Side-chain changes in a nanobody directed at a plant importin domain

The surface covered by the binder was almost entirely helical, with aromatic and aliphatic side chains lying among charged ones. It belonged to an importin N-terminal domain-containing protein from the fabids, and the binder was a 113-residue nanobody. All structures and binding effects described here are computed estimates that await experimental confirmation.

Target sequence: MAAEKLRDLSQPIDVALLDATVAAFYGTGSKEERTAADQILRDLQNNPDMWLQVMHILQNTKNLNTKFFALQVLERVIKYRWNALPME

Starting nanobody: DVQLVESGGGLVQPGGSLRLSCAASESLSSIFVMAWYRQGPGEQRELVAVIIRNGAADYADSVKGRFTISRDNAKNMVYLLMSNLRPEDTAVYYCNRSYNAPWGQGTQVTVSS

Here is the predicted structure of the unmutated complex.
Amino acid sequence: MAAEKLRDLSQPIDVALLDATVAAFYGTGSKEERTAADQILRDLQNNPDMWLQVMHILQNTKNLNTKFFALQVLERVIKYRWNALPME
Amino acid sequence: DVQLVESGGGLVQPGGSLRLSCAASESLSSIFVMAWYRQGPGEQRELVAVIIRNGAADYADSVKGRFTISRDNAKNMVYLLMSNLRPEDTAVYYCNRSYNAPWGQGTQVTVSS
Repeated sequence: MAAEKLRDLSQPIDVALLDATVAAFYGTGSKEERTAADQILRDLQNNPDMWLQVMHILQNTKNLNTKFFALQVLERVIKYRWNALPME
Repeated sequence: DVQLVESGGGLVQPGGSLRLSCAASESLSSIFVMAWYRQGPGEQRELVAVIIRNGAADYADSVKGRFTISRDNAKNMVYLLMSNLRPEDTAVYYCNRSYNAPWGQGTQVTVSS
């Protein structure tokens, strides 16, 4: 599934693919498709390197749901991982 | 677990205004981002506004220029001021802090002549 490529954070995240994954979570597709999208988004939120992508995402998306998701990533990093990460 | 309680809904005529409130059970100053969603009859939920701790906000195109989200961190309140209401704004409105968190009971807004 193309959305699985989002889990590879060694390169800048594909924002269009992220937008599509977010849309799939909110969409009317099969339960399997929505559950898969949710799992990918949860895995991204829990990845300690994801905070490095937030500015790139916010600068390249027009999708409000994607912005909300990215802001939650930043919240998690600030709240739970501040002392374990390079300086912000 | 943060409890969020929505209020302030009601019946209003087209062109009217309402202010919705969202009371948080925990300190809002520890919550970086808050949002309002709505779900109309037979519709999928729609994210309408997002606000971060410093007051910066963004809106869906469908409500931009008519709705204003705000937060009062001292009072643990988030507000949605809705102006120039239209029948298509009829929905149950929910506040939430996460894209996938459980929804509260919401507050009904009905715009009808």

Residues are numbered sequentially along each chain, not by an antibody scheme. Every change was made in the binder, and each variant was compared with its parent sequence, the best design up to that point.

The F32Y/R97Y variant was predicted to be a weaker binder than the parent sequence. In CDR1, Tyr32 kept the phenylalanine's contacts with target Leu71, Leu74 and Glu75. In CDR3, however, Tyr97 gave up the arginine's salt bridge to Glu75 and only grazed the target, the most visible cost of the pair.

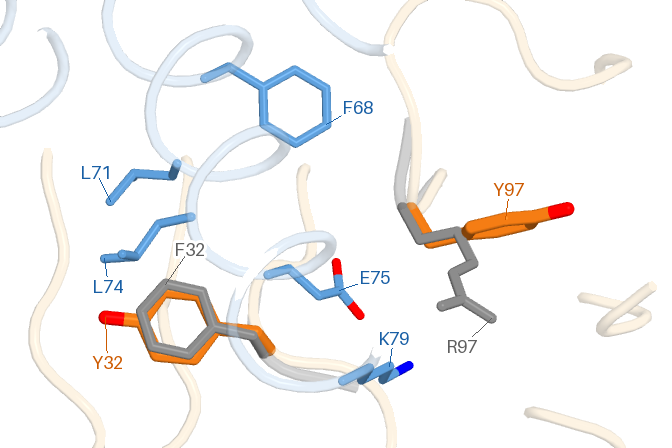
F32Y/R97Y near target Leu71, Leu74 and Glu75, with old side chains in gray, new ones in orange and target residues in blue. In every panel, a dashed line is a polar contact in that particular model; a bond that most other predictions lack is treated as absent in the text.

With Y59F/Y99A in place, the target was engaged less well in the prediction. CDR2 position 59 remained marginal. Tyr99 of CDR3 had rested against target Phe25, Leu41, Phe68, Phe69 and Gln72 and hydrogen-bonded to Asp38, whereas alanine lay only against Tyr26, probably leaving this largely hydrophobic pocket unfilled.

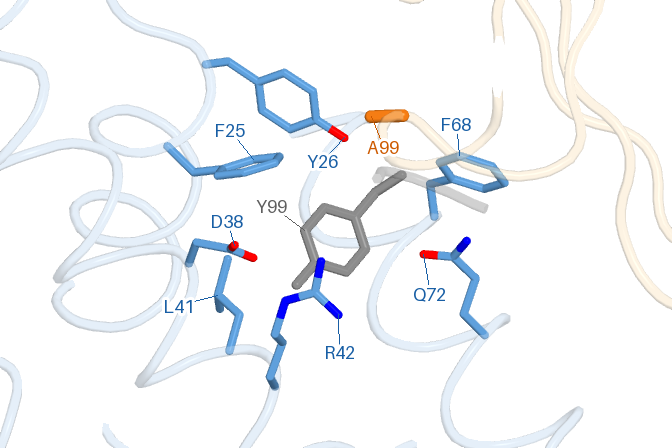
Y99A with target Phe25, Tyr26, Asp38, Leu41 and Phe68.

In the D58L/Y59W/Y99F variant, the computed interaction was greatly weakened. No reliable binding arrangement emerged, so the new contacts were unknown. Leucine could not have kept the salt bridge from Asp58 in CDR2 to target Lys67, but the three changes could not be separated.

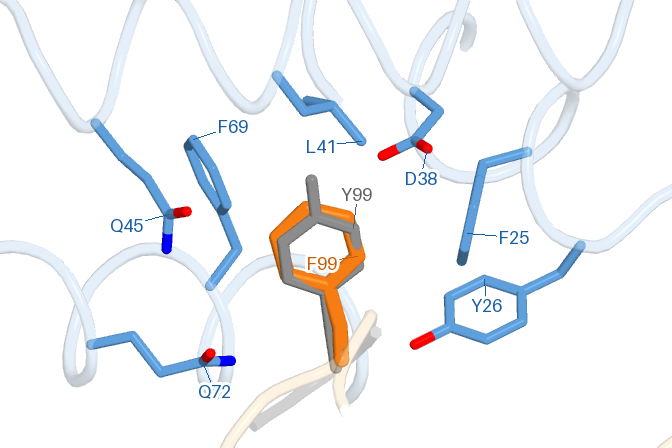
Y99F with target Phe25, Asp38, Leu41 and Phe69.

The F32D/R97K/Y99F variant was predicted to bind far less tightly than its parent, and it too could not be placed with confidence. Aspartate at position 32 would have brought a negative charge beside the target's leucines and Glu75, a plausible but unproven cause.

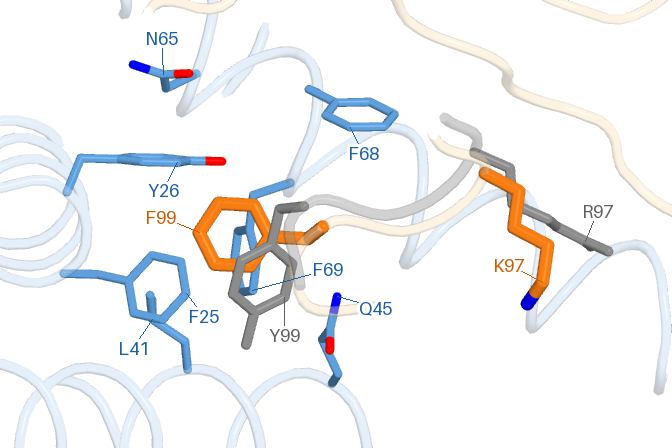
Y99F and R97K with target Phe25, Leu41, Phe68 and Phe69.

Swapping in Y59K/N96I/S98R left the nanobody a stronger predicted binder. In CDR3, Ile96 settled against target Phe68, which asparagine had only brushed, and Arg98 traded the serine's hydrogen bond to Gln72 for a salt bridge to Glu75. Lys59 stayed peripheral, while the binder's Tyr99 and Asn100 gained contacts. Added nonpolar burial and charge pairing may both have helped. This variant became the parent sequence.

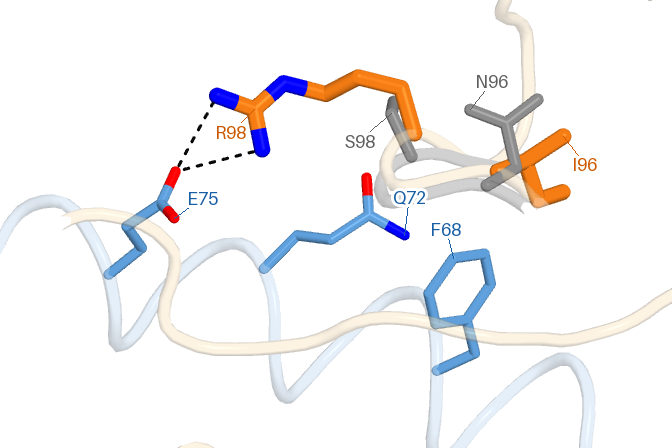
S98R and N96I with target Phe68, Gln72 and Glu75.

The R97N/Y99W/N100F variant, set against this new parent, was a weaker binder in the model. Asn97 lost the salt bridge to target Glu75. Trp99 still occupied the pocket, but neither it nor Phe100, which leaned on target Arg42, retained the earlier hydrogen bonds to Asp38. The added aromatic bulk apparently did not repay these polar losses.

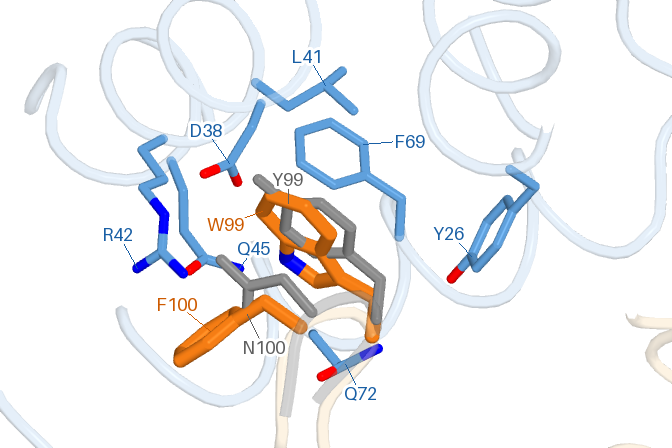
Y99W and N100F with target Asp38, Leu41, Arg42 and Phe69.

With I52A/I96L in place, predicted binding was poorer than the parent's. Alanine at CDR2 position 52 no longer reached target Leu71. Leu96 hardly met Phe68, and framework Leu47 also lost contact with that ring. Since leucine and isoleucine are isomers, shape seemed to matter at position 96.

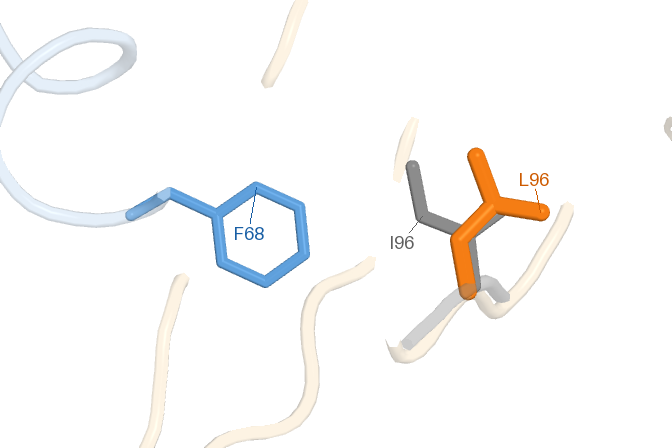
I96L beside target Phe68.

In the R53N/Y99K variant, the modelled interaction was sharply weakened. CDR2 Arg53 had made only glancing contact, and asparagine made none that persisted. Lys99 formed a salt bridge with target Asp38, but lost Phe68 and sat near the positive Arg42. The ion pair appeared to be a poor substitute for a ring.

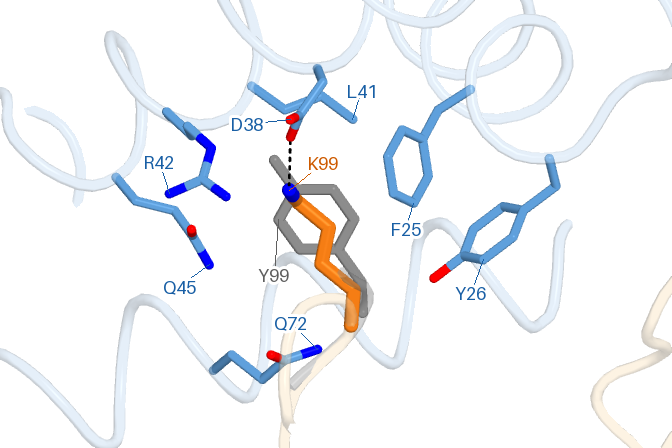
Y99K with target Phe25, Asp38, Leu41 and Arg42.

The I52L/Y99N/N100D variant was expected to bind much less tightly than the parent. Leu52 preserved the contact with target Leu71, and Asp100 paired with Arg42. The small, polar Asn99 hydrogen-bonded to target Tyr26 but no longer reached Phe25, Leu41 or Phe69, which probably outweighed the new salt bridge.

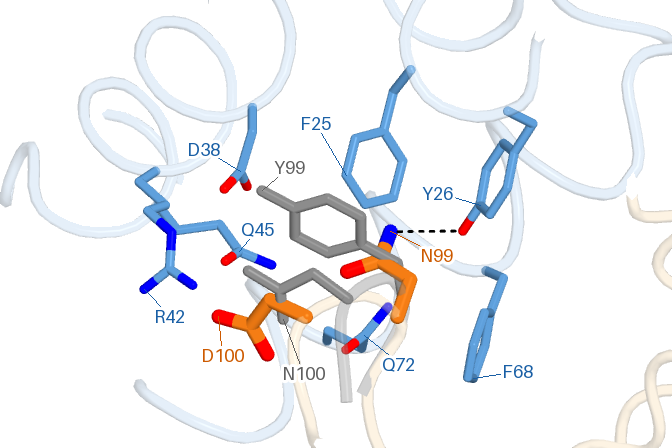
Y99N and N100D with target Phe25, Tyr26, Arg42 and Phe68.

Introducing I31K/N100E lowered the predicted affinity. CDR1 position 31 stayed at the fringe of target Glu75. Asn100 had lain against target Phe25 and hydrogen-bonded to Asp38, whereas glutamate did neither, perhaps being unwelcome near another carboxylate. The neighboring Tyr99 also lost part of its hold.

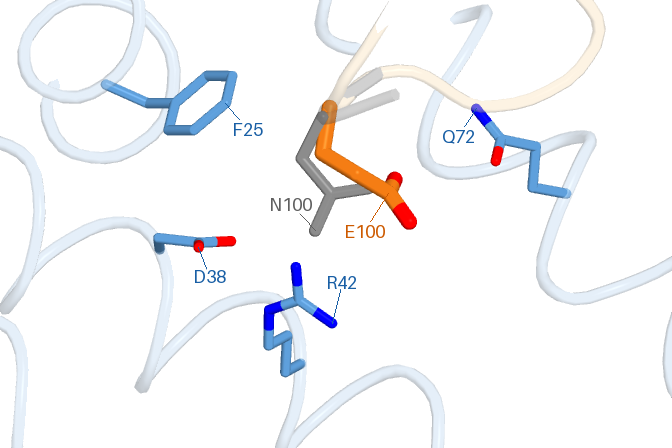
N100E with target Phe25, Asp38 and Arg42.

The V50I/R53F/Y99F variant was computed to be roughly equivalent to the parent, which was retained. In CDR2, Ile50 added contact with target Lys67, while Phe53 had no lasting partner. Phe99 filled the pocket without the tyrosine's side-chain hydrogen bonds. This suggested that the ring mattered more than the hydroxyl, and that the earlier losses involving Y99F owed much to the accompanying changes.

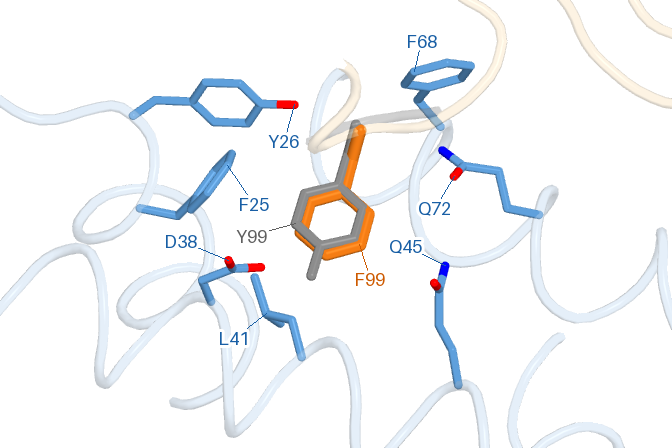
Y99F with target Phe25, Leu41, Gln45 and Phe68.

With F32R/V33I in place, the target was engaged far worse in the prediction. Ile33 kept the valine's contacts and added target Glu75. Arg32 lost Leu71, Leu74 and the backbone hydrogen bond to Glu75, and formed no salt bridge, suggesting that this patch suited a nonpolar ring despite the nearby acid.

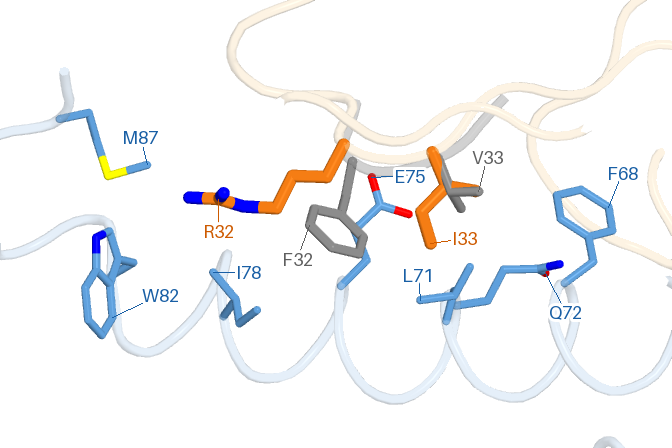
F32R and V33I with target Leu71, Gln72, Glu75 and Ile78.

In the D58P/Y99L variant, the predicted interaction was severely weakened, and no dependable complex was obtained. Proline removed the charge that paired with target Lys67 and may have strained the backbone, while leucine removed the ring at position 99. Either could have been responsible.

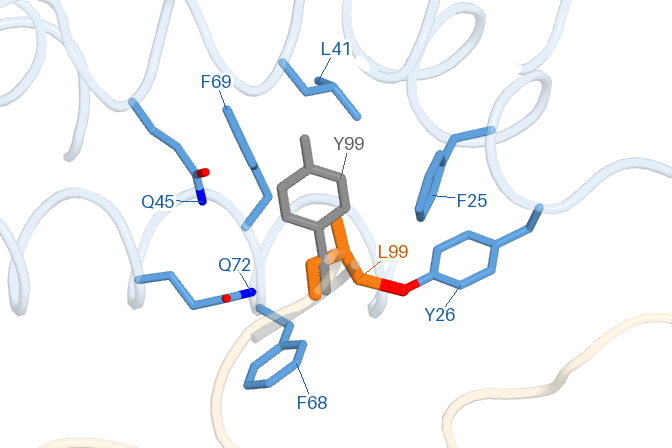
Y99L with target Phe25, Leu41, Phe68 and Phe69.

The V50Y/D58E variant was predicted to bind more tightly than the parent. Valine had touched target Leu64 and Phe68, whereas Tyr50 lay against Lys67 and Leu71. The longer Glu58 kept both the Leu64 contact and the salt bridge, and also ran alongside Lys67. Together they seemed to enclose the lysine more fully, and the variant became the parent sequence.

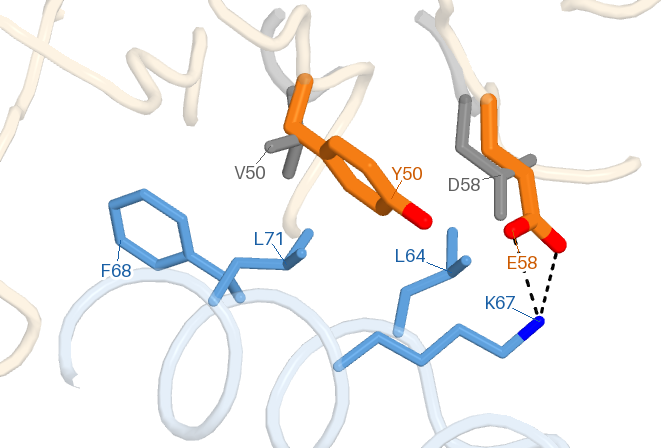
V50Y and D58E with target Leu64, Lys67, Phe68 and Leu71.

Swapping in F32P/R98S left a weaker predicted binder than the new parent. Pro32 lost target Leu71 and, lacking an amide hydrogen, the backbone bond to Glu75. Ser98 regained its hydrogen bond to Gln72 but gave up the salt bridge, so both changes loosened the hold on Glu75.

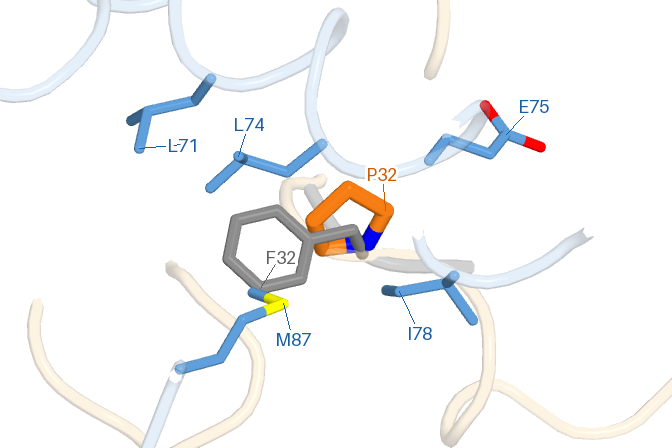
F32P with target Leu71, Leu74, Glu75 and Ile78.

The Y50V/Y99R variant was a much weaker binder than the parent in the model. Val50 returned to its former contacts. Arg99, like lysine before it, paired with target Asp38 but approached Arg42, and it lost both Phe68 and Phe69. The binder's Asn100 also released Asp38. A cation again appeared ill-suited to the pocket, although the reversion may have contributed.

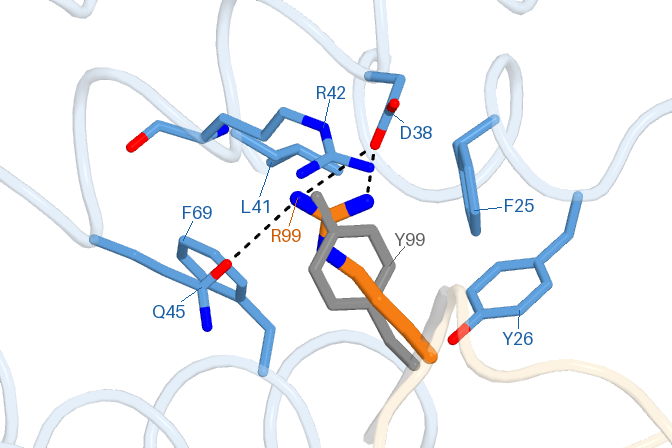
Y99R with target Asp38, Leu41, Arg42 and Phe69.

With S30T/Y50K in place, the computed binding was worse than the parent's. CDR1 position 30 remained peripheral, and Lys50 touched the same target residues as tyrosine, Lys67 and Leu71. The contacts did not explain the decline, though a positive charge beside Lys67 may have been unfavorable.

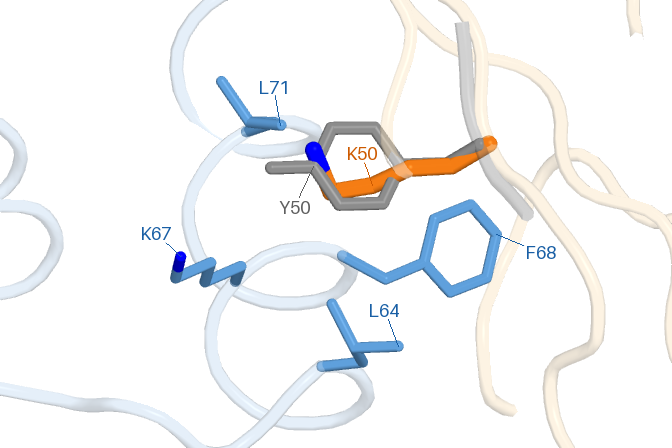
Y50K with target Lys67 and Leu71.

In the F32Y/N100D variant, the predicted interaction was weakened. Tyr32 again reproduced the phenylalanine's contacts, so any cost of its hydroxyl was not apparent. Asp100 left target Phe25 and Asp38 for a salt bridge with Arg42, an exchange that may have been unprofitable.

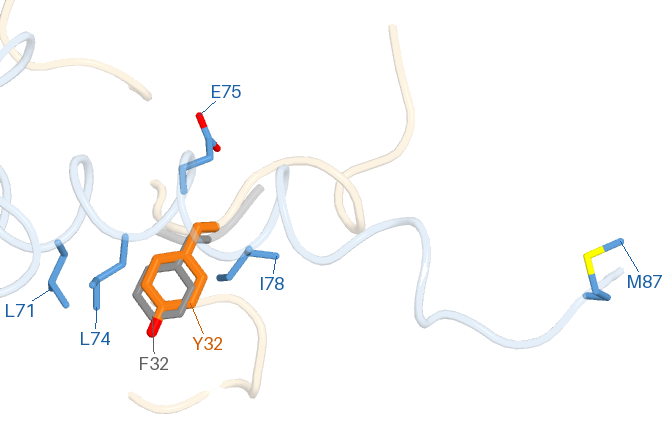
F32Y with target Leu71, Leu74, Glu75 and Ile78.

The S30Y/Y99D variant was expected to bind less tightly than the parent. Tyr30 only skimmed target Glu75. Asp99 hydrogen-bonded to target Tyr26 and Gln72 but abandoned Phe25, Leu41 and Phe69. The binder's Asn100 shifted from Asp38 to target Arg42 and Gln45, which may have cushioned the loss.

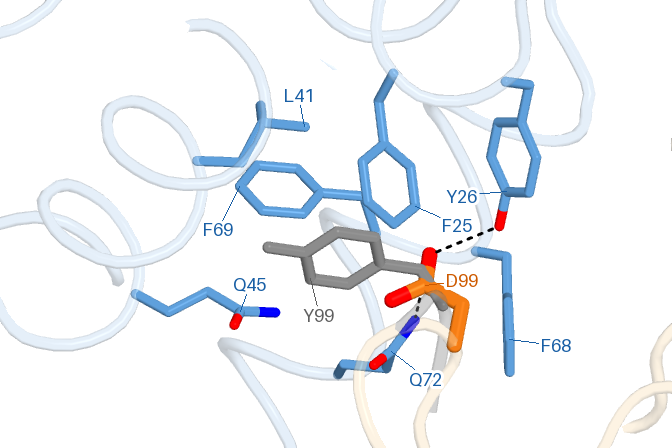
Y99D with target Phe25, Tyr26, Leu41 and Gln72.

The best design overall therefore carried V50Y/D58E/Y59K/N96I/S98R. It was predicted to bind far better than the starting nanobody, with moderate confidence in the modelled interface.

Final nanobody: DVQLVESGGGLVQPGGSLRLSCAASESLSSIFVMAWYRQGPGEQRELVAYIIRNGAAEKADSVKGRFTISRDNAKNMVYLLMSNLRPEDTAVYYCIRRYNAPWGQGTQVTVSS

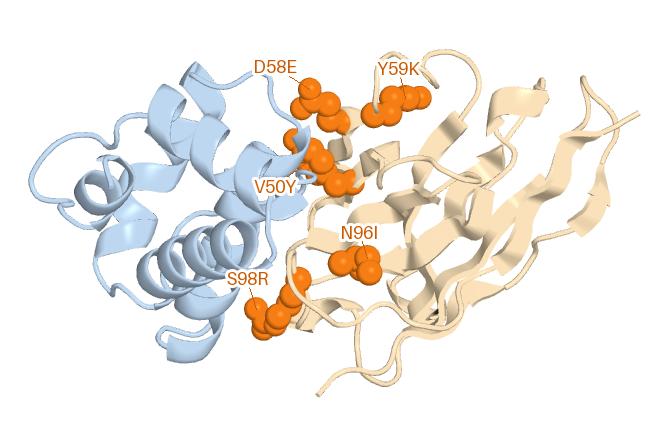
The final complex, with the target in pale blue, the binder in pale orange and side chains that differ from the start as orange spheres.

The predictions favored an aromatic ring at binder position 99, tyrosine or possibly phenylalanine, in the pocket formed by target Phe25, Leu41, Phe68 and Phe69, with Asn100 alongside bonding to Asp38. They favored Phe32 and Ile52 against target Leu71, and Ile96 against Phe68, which the binder's unchanged Ala35, Tyr37 and Leu47 also covered. At the charged sites, they favored arginines at 97 and 98 facing target Glu75, and Tyr50 with Glu58 around Lys67.

Variants with small, aliphatic or charged residues at 99, replacements for Phe32, lysine at 50 or acids at 100 all had weaker predicted binding, as did those that gave up a salt bridge to target Glu75 or Lys67. Because changes were always combined, these preferences remained inferences. Overall, the predictions favored keeping the target's hydrophobic patches covered and adding charge pairs only where they did not sacrifice that cover.